The target is a DUF2147 domain-containing protein from Pseudomonadota. Its site combines strands and loops, with hydrophobic side chains lying among polar and charged ones.

Target sequence: MGSRFRRTVLALLATGAACAPALAADPAGVWLTETGSSKVRIAPCGGGFCGTIISAPGKGLDAKNPDPALRGRSVVGVQILDARQPEGGGFSGSLYNPNDGKTYSGSLKLTGPDSLEVSGCVMSVFCKRQTWTRVK

Starting minibinder, 82 residues: SNYDILPATDDPDYDEFYDIAAEASDLIKKVKRLKAEGGDQDEIDEAQERIEELRQMLKELIRKNPDSKAMQKLLKKMEAQL

Predicted structure:
């Protein structure tokens, strides 16, 4: 009876080349809406992203807002996107449309480094989709 | 012109459908809330009358788009509120 196994811990030095993380494009930045009429700043918020109108044509007022006290304000400075829930390679939450004063189920997803898909849905299933373009 | 957060599509029947769906969704929620709170019956009746108007508009859209499962699904949701 003589089994003296010396347990050799083989320390495998993983000298693998550092797998460079794929450079993920960031939703943060300034985006031009699909028609080119408005600019939206998207910034990190609460583990996701929020969007605020920073440029709009003319004297655009938040005239359809459900709160009468807010109807005289400019649409510039209004937060329209609150997308804090990770979902399907993007983020989801709410999208406020000052044109009709309604809040929709909103989502955003990068489709390229300078391309952002933005959706507004009713009852989770009836959607309008658009593509925003990054502004440098 | 207005800023375009949710602009018109190239399908005006879909745009009308989307707007009907959005207003109907708000009215359905309003009726449910008012009934749960014991709210004003005149407000409930007014909202249900508007839902009926929207249902008639949707029926006209369905005549033009008879294969739209989305429009038929919305119609069923609205009829459940009447």
């Amino acid at each position: 009876m003589g089994s003296r196994f010396r347990r050799t811990v083989l320390a495998l030095l993983a000298t693998g080349a550092a797998c460079a993380p794929a450079l993920a494009a960031d939703p943060a930045g300034v985006w031009l809406t699909e028609t080119g009429s408005s600019k939206v700043r998207i910034a990190p918020c609460g583990g996701g992203f929020c969007g605020t109108i920073i440029s709009a044509p003319g004297k655009g007022l938040d005239a359809k807002n459900p709160d009468p006290a807010l109807r005289g304000r400019s649409v510039v400075g209004v937060q329209i996107l609150d997308a804090r829930q990770p979902e399907g390679g993007g983020f989801s939450g709410s999208l406020y449309n000052p044109n009709d004063g309604k809040t929709y189920s909103g989502s955003l997803k990068l489709t390229g480094p300078d391309s952002l898909e933005v959706s507004g849905c009713v009852m989770s299933v009836f959607c309008k989709r658009q593509t925003w373009t990054r502004v440098k | 012109s207005n800023y375009d957060i949710l602009p018109a599509t190239d399908d005006p029947d879909y745009d009308e459908f989307y707007d009907i769906a959005a207003e109907a969704s708000d009215l359905i929620k309003k009726v449910k809330r008012l009934k749960a709170e014991g709210g004003d019956q005149d407000e409930i009746d007014e909202a249900q009358e508007r839902i009926e108007e929207l249902r008639q508009m949707l029926k006209e859209l369905i005549r033009k788009n008879p294969d739209s499962k989305a429009m038929q699904k919305l119609l069923k949701k609205m009829e459940a509120q009447l």

The binder lays its N-terminal loop across the region around target Leu95 and Asn99. Helix 1 meets target Lys102, Tyr104, Val122 and Lys128, while helix 3 rests against target Met123 and Phe126. All structures, gains, losses and neutral effects here are computational estimates, not measurements. Each mutant is made from and compared with the template, the best design so far, initially the starting sequence.

The I5M mutant is predicted to lose much of its affinity for the target. In the template, Ile5 of the binder's loop sits against target Ile80 and Leu95, and its backbone hydrogen-bonds to target Gln130. The mutant has no reliable bound model, so it is only an inference that flexible methionine fits this patch less well than branched isoleucine.

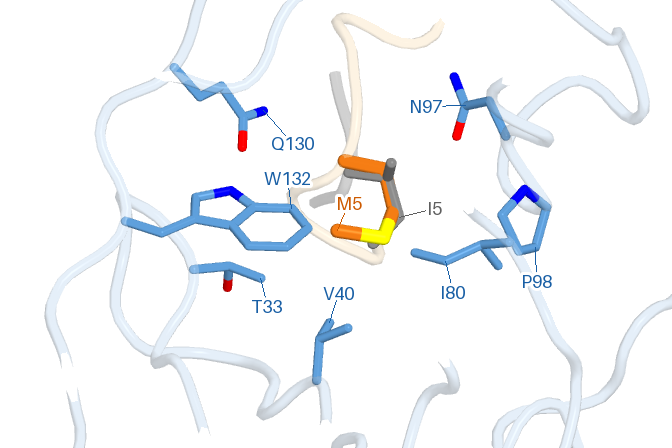
I5M near target Ile80, Asn97 and Gln130, with the old side chain gray, the new one orange and target residues blue. The close-ups each come from a single predicted structure, whose polar contacts are dashed; only those that persist from model to model count as bonds in the text.

Carrying S1P+Y3E, the binder forms a weaker predicted interaction than the template. Neither serine nor proline at position 1 holds a steady contact. Further along the loop, Tyr3 lies against target Ala56, Gly60, Val75, Pro98 and Asn99, whereas Glu3 hydrogen-bonds to target Ser37 and Ser38 and keeps a backbone bond to Asn99. The new bonds may not repay the lost ring packing, though the two edits are not separated.

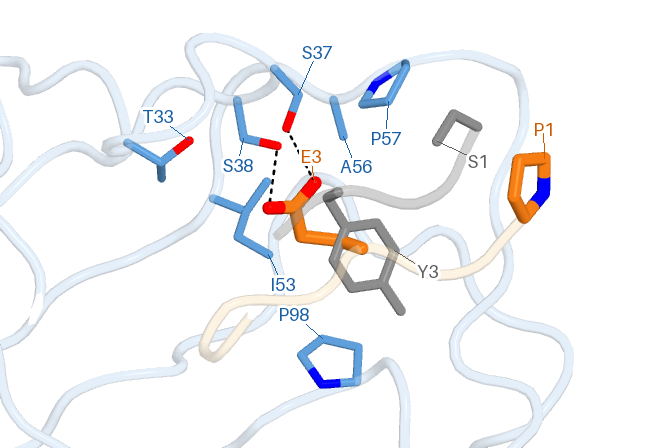
S1P+Y3E near target Ser37, Ser38, Ala56 and Pro98.

Here's the takeaway for L6A+F17L: predicted binding deteriorates sharply. Loop residue Leu6 touches target Leu95, Asn97 and Tyr104; alanine no longer reaches Tyr104, although its backbone bonds to target Gln130. On helix 1, Leu17 meets target Phe126 just as Phe17 does. Both edits shrink a hydrophobic side chain, and either could account for the loss.

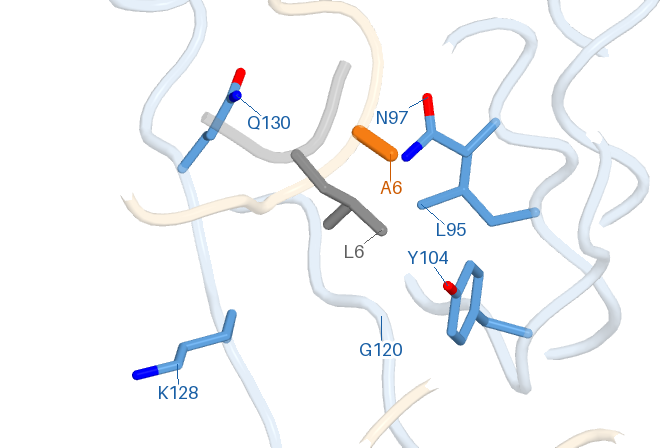
L6A among target Leu95, Asn97 and Tyr104.

The D15E mutant is expected to bind far more weakly than the template. Asp15 on helix 1 forms a salt bridge with target Lys128. Glutamate keeps the charge and adds a methylene, yet the binder can no longer be placed with confidence. This suggests that the reach of the carboxylate matters, and that charge alone is insufficient.

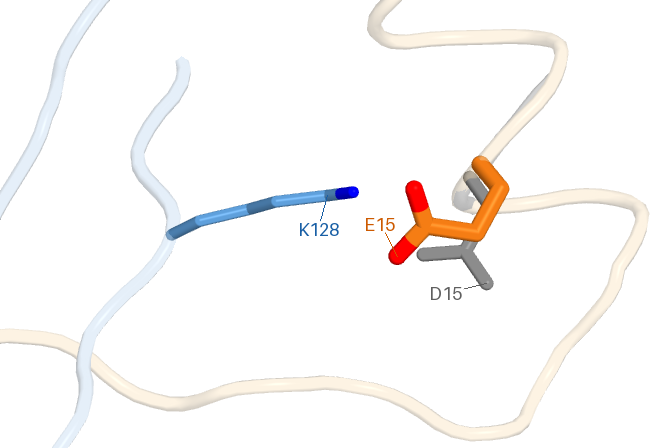
D15E beside target Lys128, with the mutant laid onto the template's pose.

With D15Y, the modelled interaction is much weaker than the template's. The bridge to target Lys128 disappears, and the binder's new tyrosine lies against target Asp100 and Lys102 instead. Loop contacts also shift, with binder Ile5 leaving target Leu95. A bulky, neutral ring seems unable to hold helix 1 where aspartate does.

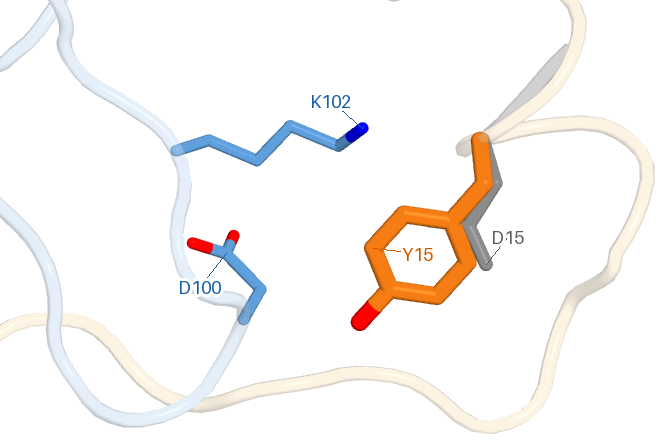
D15Y near target Asp100 and Lys102, with the old binder laid onto the new pose.

For L6I+A21L, predicted binding holds about steady. In the loop, Ile6 keeps leucine's partners and adds target Lys128. On helix 1, Leu21 extends beyond alanine's contact with target Val122 to Met123 and Phe126. The extra packing may be offset elsewhere, as binder Asp19 approaches the like-charged target Asp100. The pair is tolerated but not carried forward.

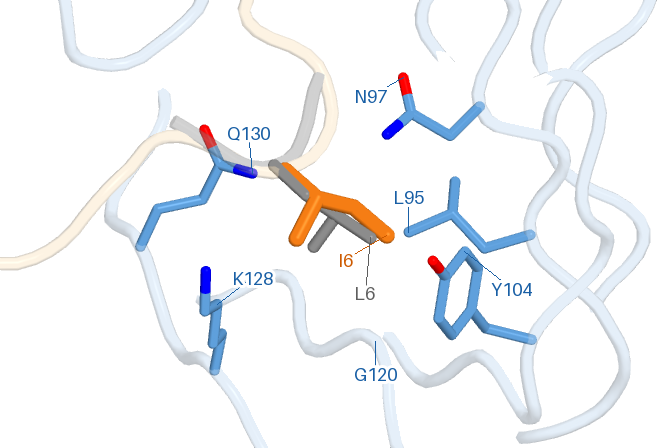
L6I among target Leu95, Asn97, Tyr104 and Lys128.

The P7Y mutant suffers a large drop in computed affinity. Binder Pro7 rests against target Thr35 and Gln130, and with tyrosine there, no dependable complex emerges. Proline restricts the backbone, so the edit may loosen the loop, add more bulk than the spot accepts, or both.

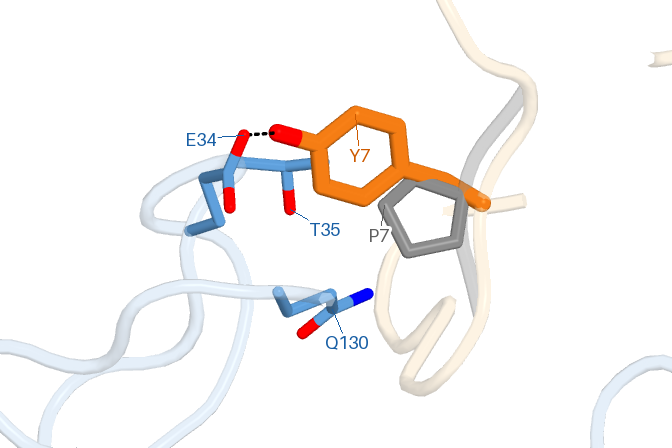
P7Y beside target Glu34, Thr35 and Gln130.

Carrying F17L+A21E, the binder is predicted to hold the target far less tightly. On the template's helix 1, Phe17 meets target Phe126 and Ala21 meets target Val122; the mutant's placement is uncertain. A carboxylate against valine is plausibly costly, but F17L now appears in two poor mutants and may share the blame.

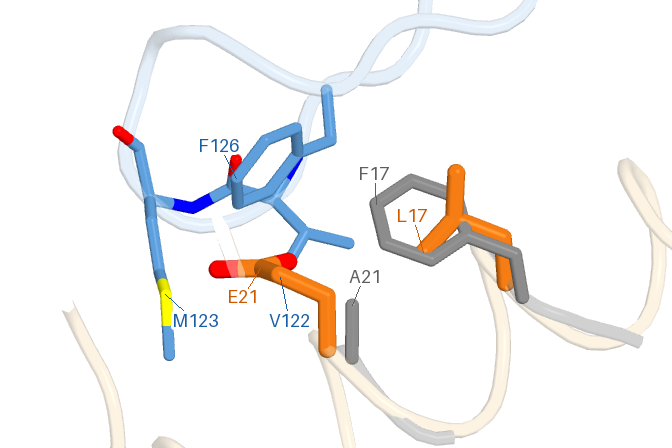
F17L+A21E near target Val122, Met123 and Phe126, with the mutant laid onto the template's pose.

The takeaway for T9E+E23W is that modelled binding falls steeply. Loop residue Thr9 leans on target Lys128, which Glu9 only grazes despite its opposite charge. On helix 1, Glu23 brushes target Lys102, while Trp23 finds no lasting partner. Hydrogen bonds from binder Ile5 to target Gln130 and from binder Tyr14 to target Cys127 also go. Neither edit can be singled out.

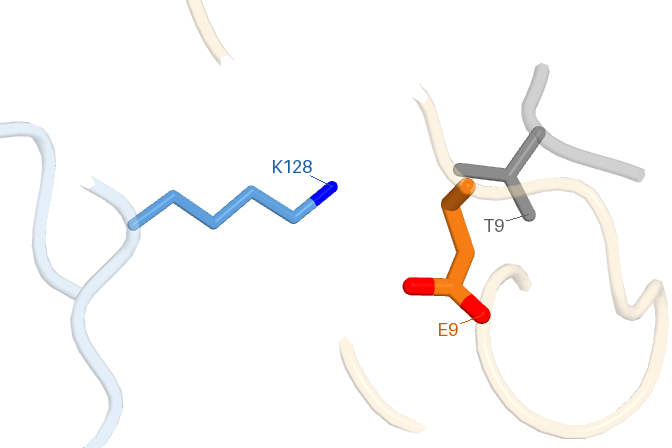
T9E beside target Lys128, with the old binder laid onto the new pose.

The D26E mutant is predicted to keep roughly the template's affinity. Asp26 on helix 1 makes a salt bridge with target Lys102, and glutamate stays against that lysine without bridging. This ion pair therefore looks less important than the one at binder position 15, where the same swap is costly. The template keeps Asp26.

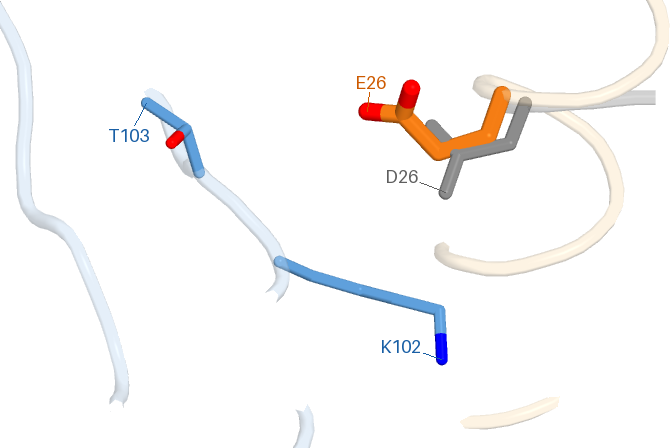
D26E beside target Lys102 and Thr103.

With Y18Q, the computed interaction is far weaker than the template's. Tyr18 on helix 1 nestles among target Tyr104, Val122, Phe126, Cys127 and Lys128 and hydrogen-bonds to the backbone of target Gly120. Glutamine yields no trustworthy bound arrangement. It can form hydrogen bonds, but presumably cannot replace the ring's broad nonpolar face.

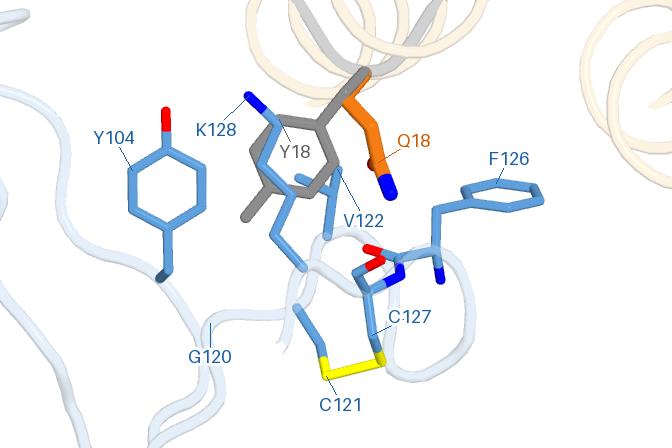
Y18Q among target Tyr104, Gly120, Val122 and Phe126, with the mutant laid onto the template's pose.

Here's the result for Y18V: predicted binding deteriorates badly. Valine still touches target Phe126 and Lys128, but loses target Tyr104, Val122 and Cys127, along with the bond to Gly120. Hydrophobic character apparently does not suffice when the side chain is too short to fill the pocket.

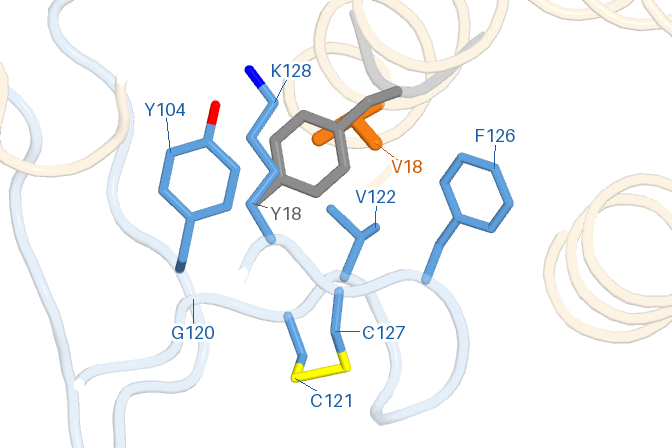
Y18V among target Tyr104, Val122, Phe126 and Lys128.

The L74I mutant is expected to bind about as well as the template. Leu74 on helix 3 contacts target Met123 and Phe126, and isoleucine adds target Val122 and Val125. Meanwhile, binder Lys73 leaves target Phe126, and binder Asp26 loses its bridge to target Lys102. Gains and losses seem to cancel, and Leu74 stays.

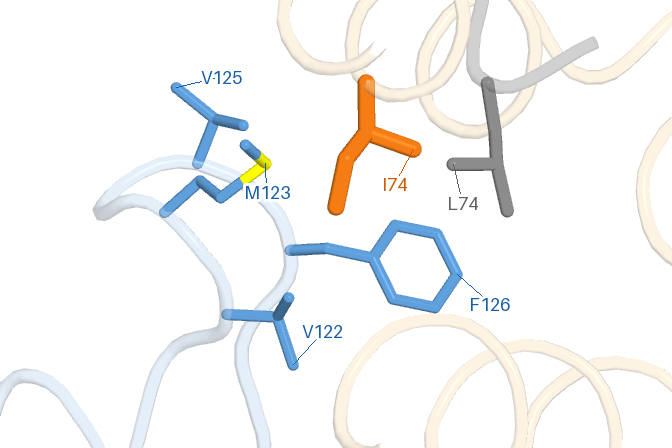
L74I against target Val122, Met123, Val125 and Phe126.

Carrying N2Q+E23D, the binder forms a stronger predicted interaction than the template. Loop residue Asn2 only skims target Ser37, Pro57 and Asn99, whereas Gln2 makes a backbone hydrogen bond to Asn99. On helix 1, the shorter Asp23 turns a glancing contact with target Lys102 into a salt bridge. Binder Asp4 also gains bonds to the backbone of target Glu34 and Gly36, though binder Ile5 loses its bond to target Gln130. Either edit could drive the gain, and both enter the new template.

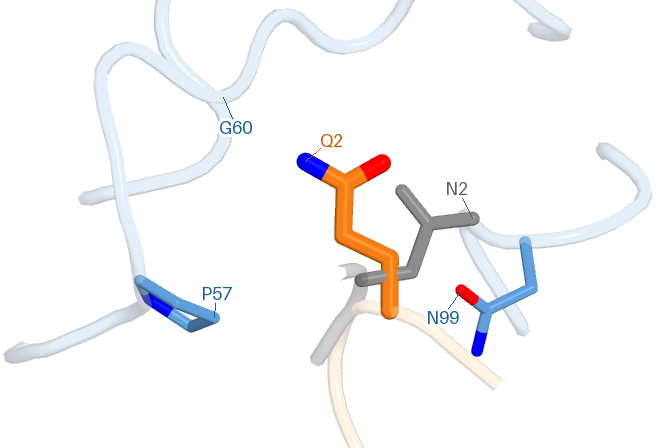
N2Q near target Pro57, Gly60 and Asn99.

For Y18T, modelled binding drops far below that of the updated template. There, binder Tyr18 still fills the pocket lined by target Tyr104, Val122 and Phe126. With threonine, the binder settles into no convincing position. Being both short and polar, threonine probably combines the shortcomings of valine and glutamine.

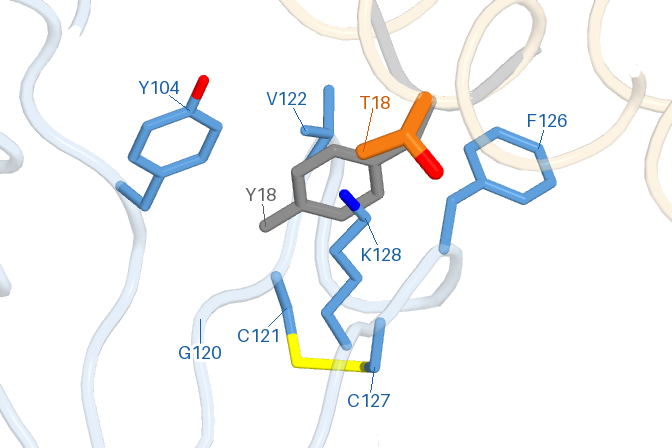
Y18T among target Tyr104, Val122 and Phe126, with the mutant laid onto the template's pose.

The Y18F mutant is predicted to gain affinity for the target. Removing the hydroxyl gives up the hydrogen bond to target Gly120, but the ring keeps all its packing partners and now lies against Gly120 too. Binder Tyr14 and Met71 also pick up target Phe126. Taken with the glutamine, valine and threonine results, this suggests that the pocket rewards the aromatic ring, while the hydroxyl's bond may not repay the cost of shedding water. Phe18 joins the template.

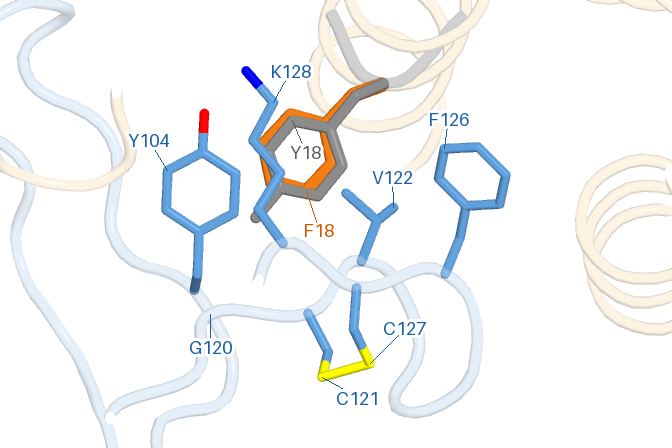
Y18F among target Tyr104, Gly120, Val122 and Phe126.

With D15I, the expected interaction is much weaker than the template's. Isoleucine cannot reproduce the salt bridge from binder Asp15 to target Lys128, and no reliable complex results. With glutamate and tyrosine also faring poorly, the position appears to need both a negative charge and a short side chain.

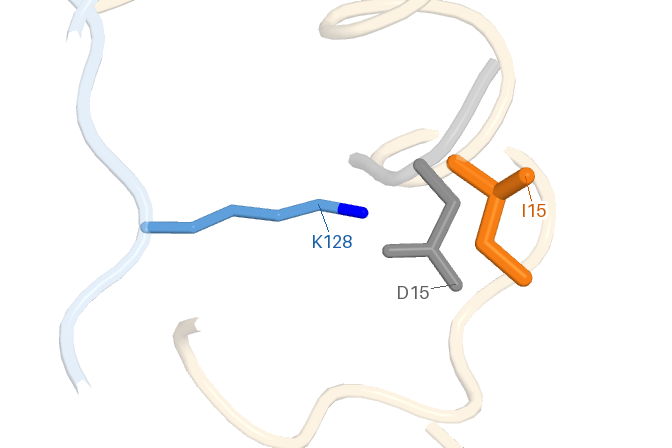
D15I beside target Lys128, with the mutant laid onto the template's pose.

Here's the takeaway for M78R: predicted binding deteriorates greatly. Met78 on helix 3 touches target Met123 in the template, while arginine makes no consistent contact. Helix 1 is affected too, as binder Tyr14 loses its packing against target Phe126 and Cys127, and binder Phe18 against target Gly120. A charge here may disturb how the helices sit together on the hydrophobic surface.

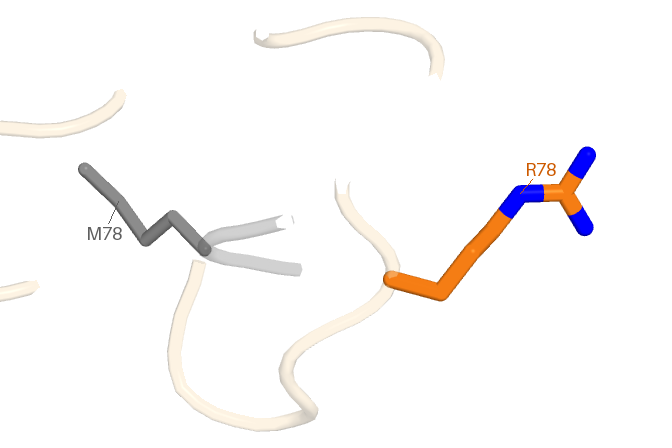
M78R, with the old binder laid onto the new pose and no target residue close enough to draw.

The best design overall is N2Q+Y18F+E23D. It is predicted to bind far better than the starting design, and its interface is modelled with confidence.

Final sequence: SQYDILPATDDPDYDEFFDIAADASDLIKKVKRLKAEGGDQDEIDEAQERIEELRQMLKELIRKNPDSKAMQKLLKKMEAQL

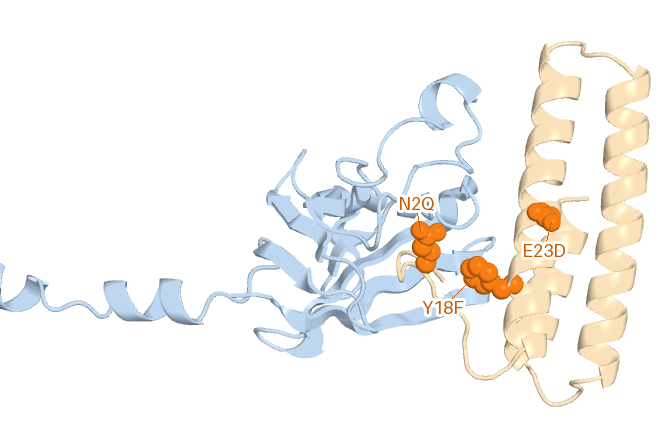
The whole final complex, with the target pale blue, the binder pale orange and the side chains changed by N2Q+Y18F+E23D as orange spheres.

The predictions favor a binder anchored through helix 1. Position 18 needs an aromatic ring among target Tyr104, Gly120, Val122 and Phe126, with phenylalanine preferred to tyrosine. Position 15 needs aspartate opposite target Lys128. Aspartate at binder position 23, pairing with target Lys102, is favored together with glutamine at position 2, though their separate contributions are unknown.

In the binder's loop, the predictions favor keeping branched Ile5 and rigid Pro7. On evidence from paired edits only, they also favor rings at positions 3 and 17 and a sizeable aliphatic side chain at position 6. Helix 3 should present nonpolar residues to target Met123 and its neighbors: leucine or isoleucine at 74, and methionine at 78.

The changes to avoid are a smaller, nonaromatic residue at binder position 18, a longer or uncharged one at 15, arginine at 78 and possibly an acid at 21. Extra contacts alone do not ensure better predicted binding, and even a conservative swap can be costly where the fit is precise.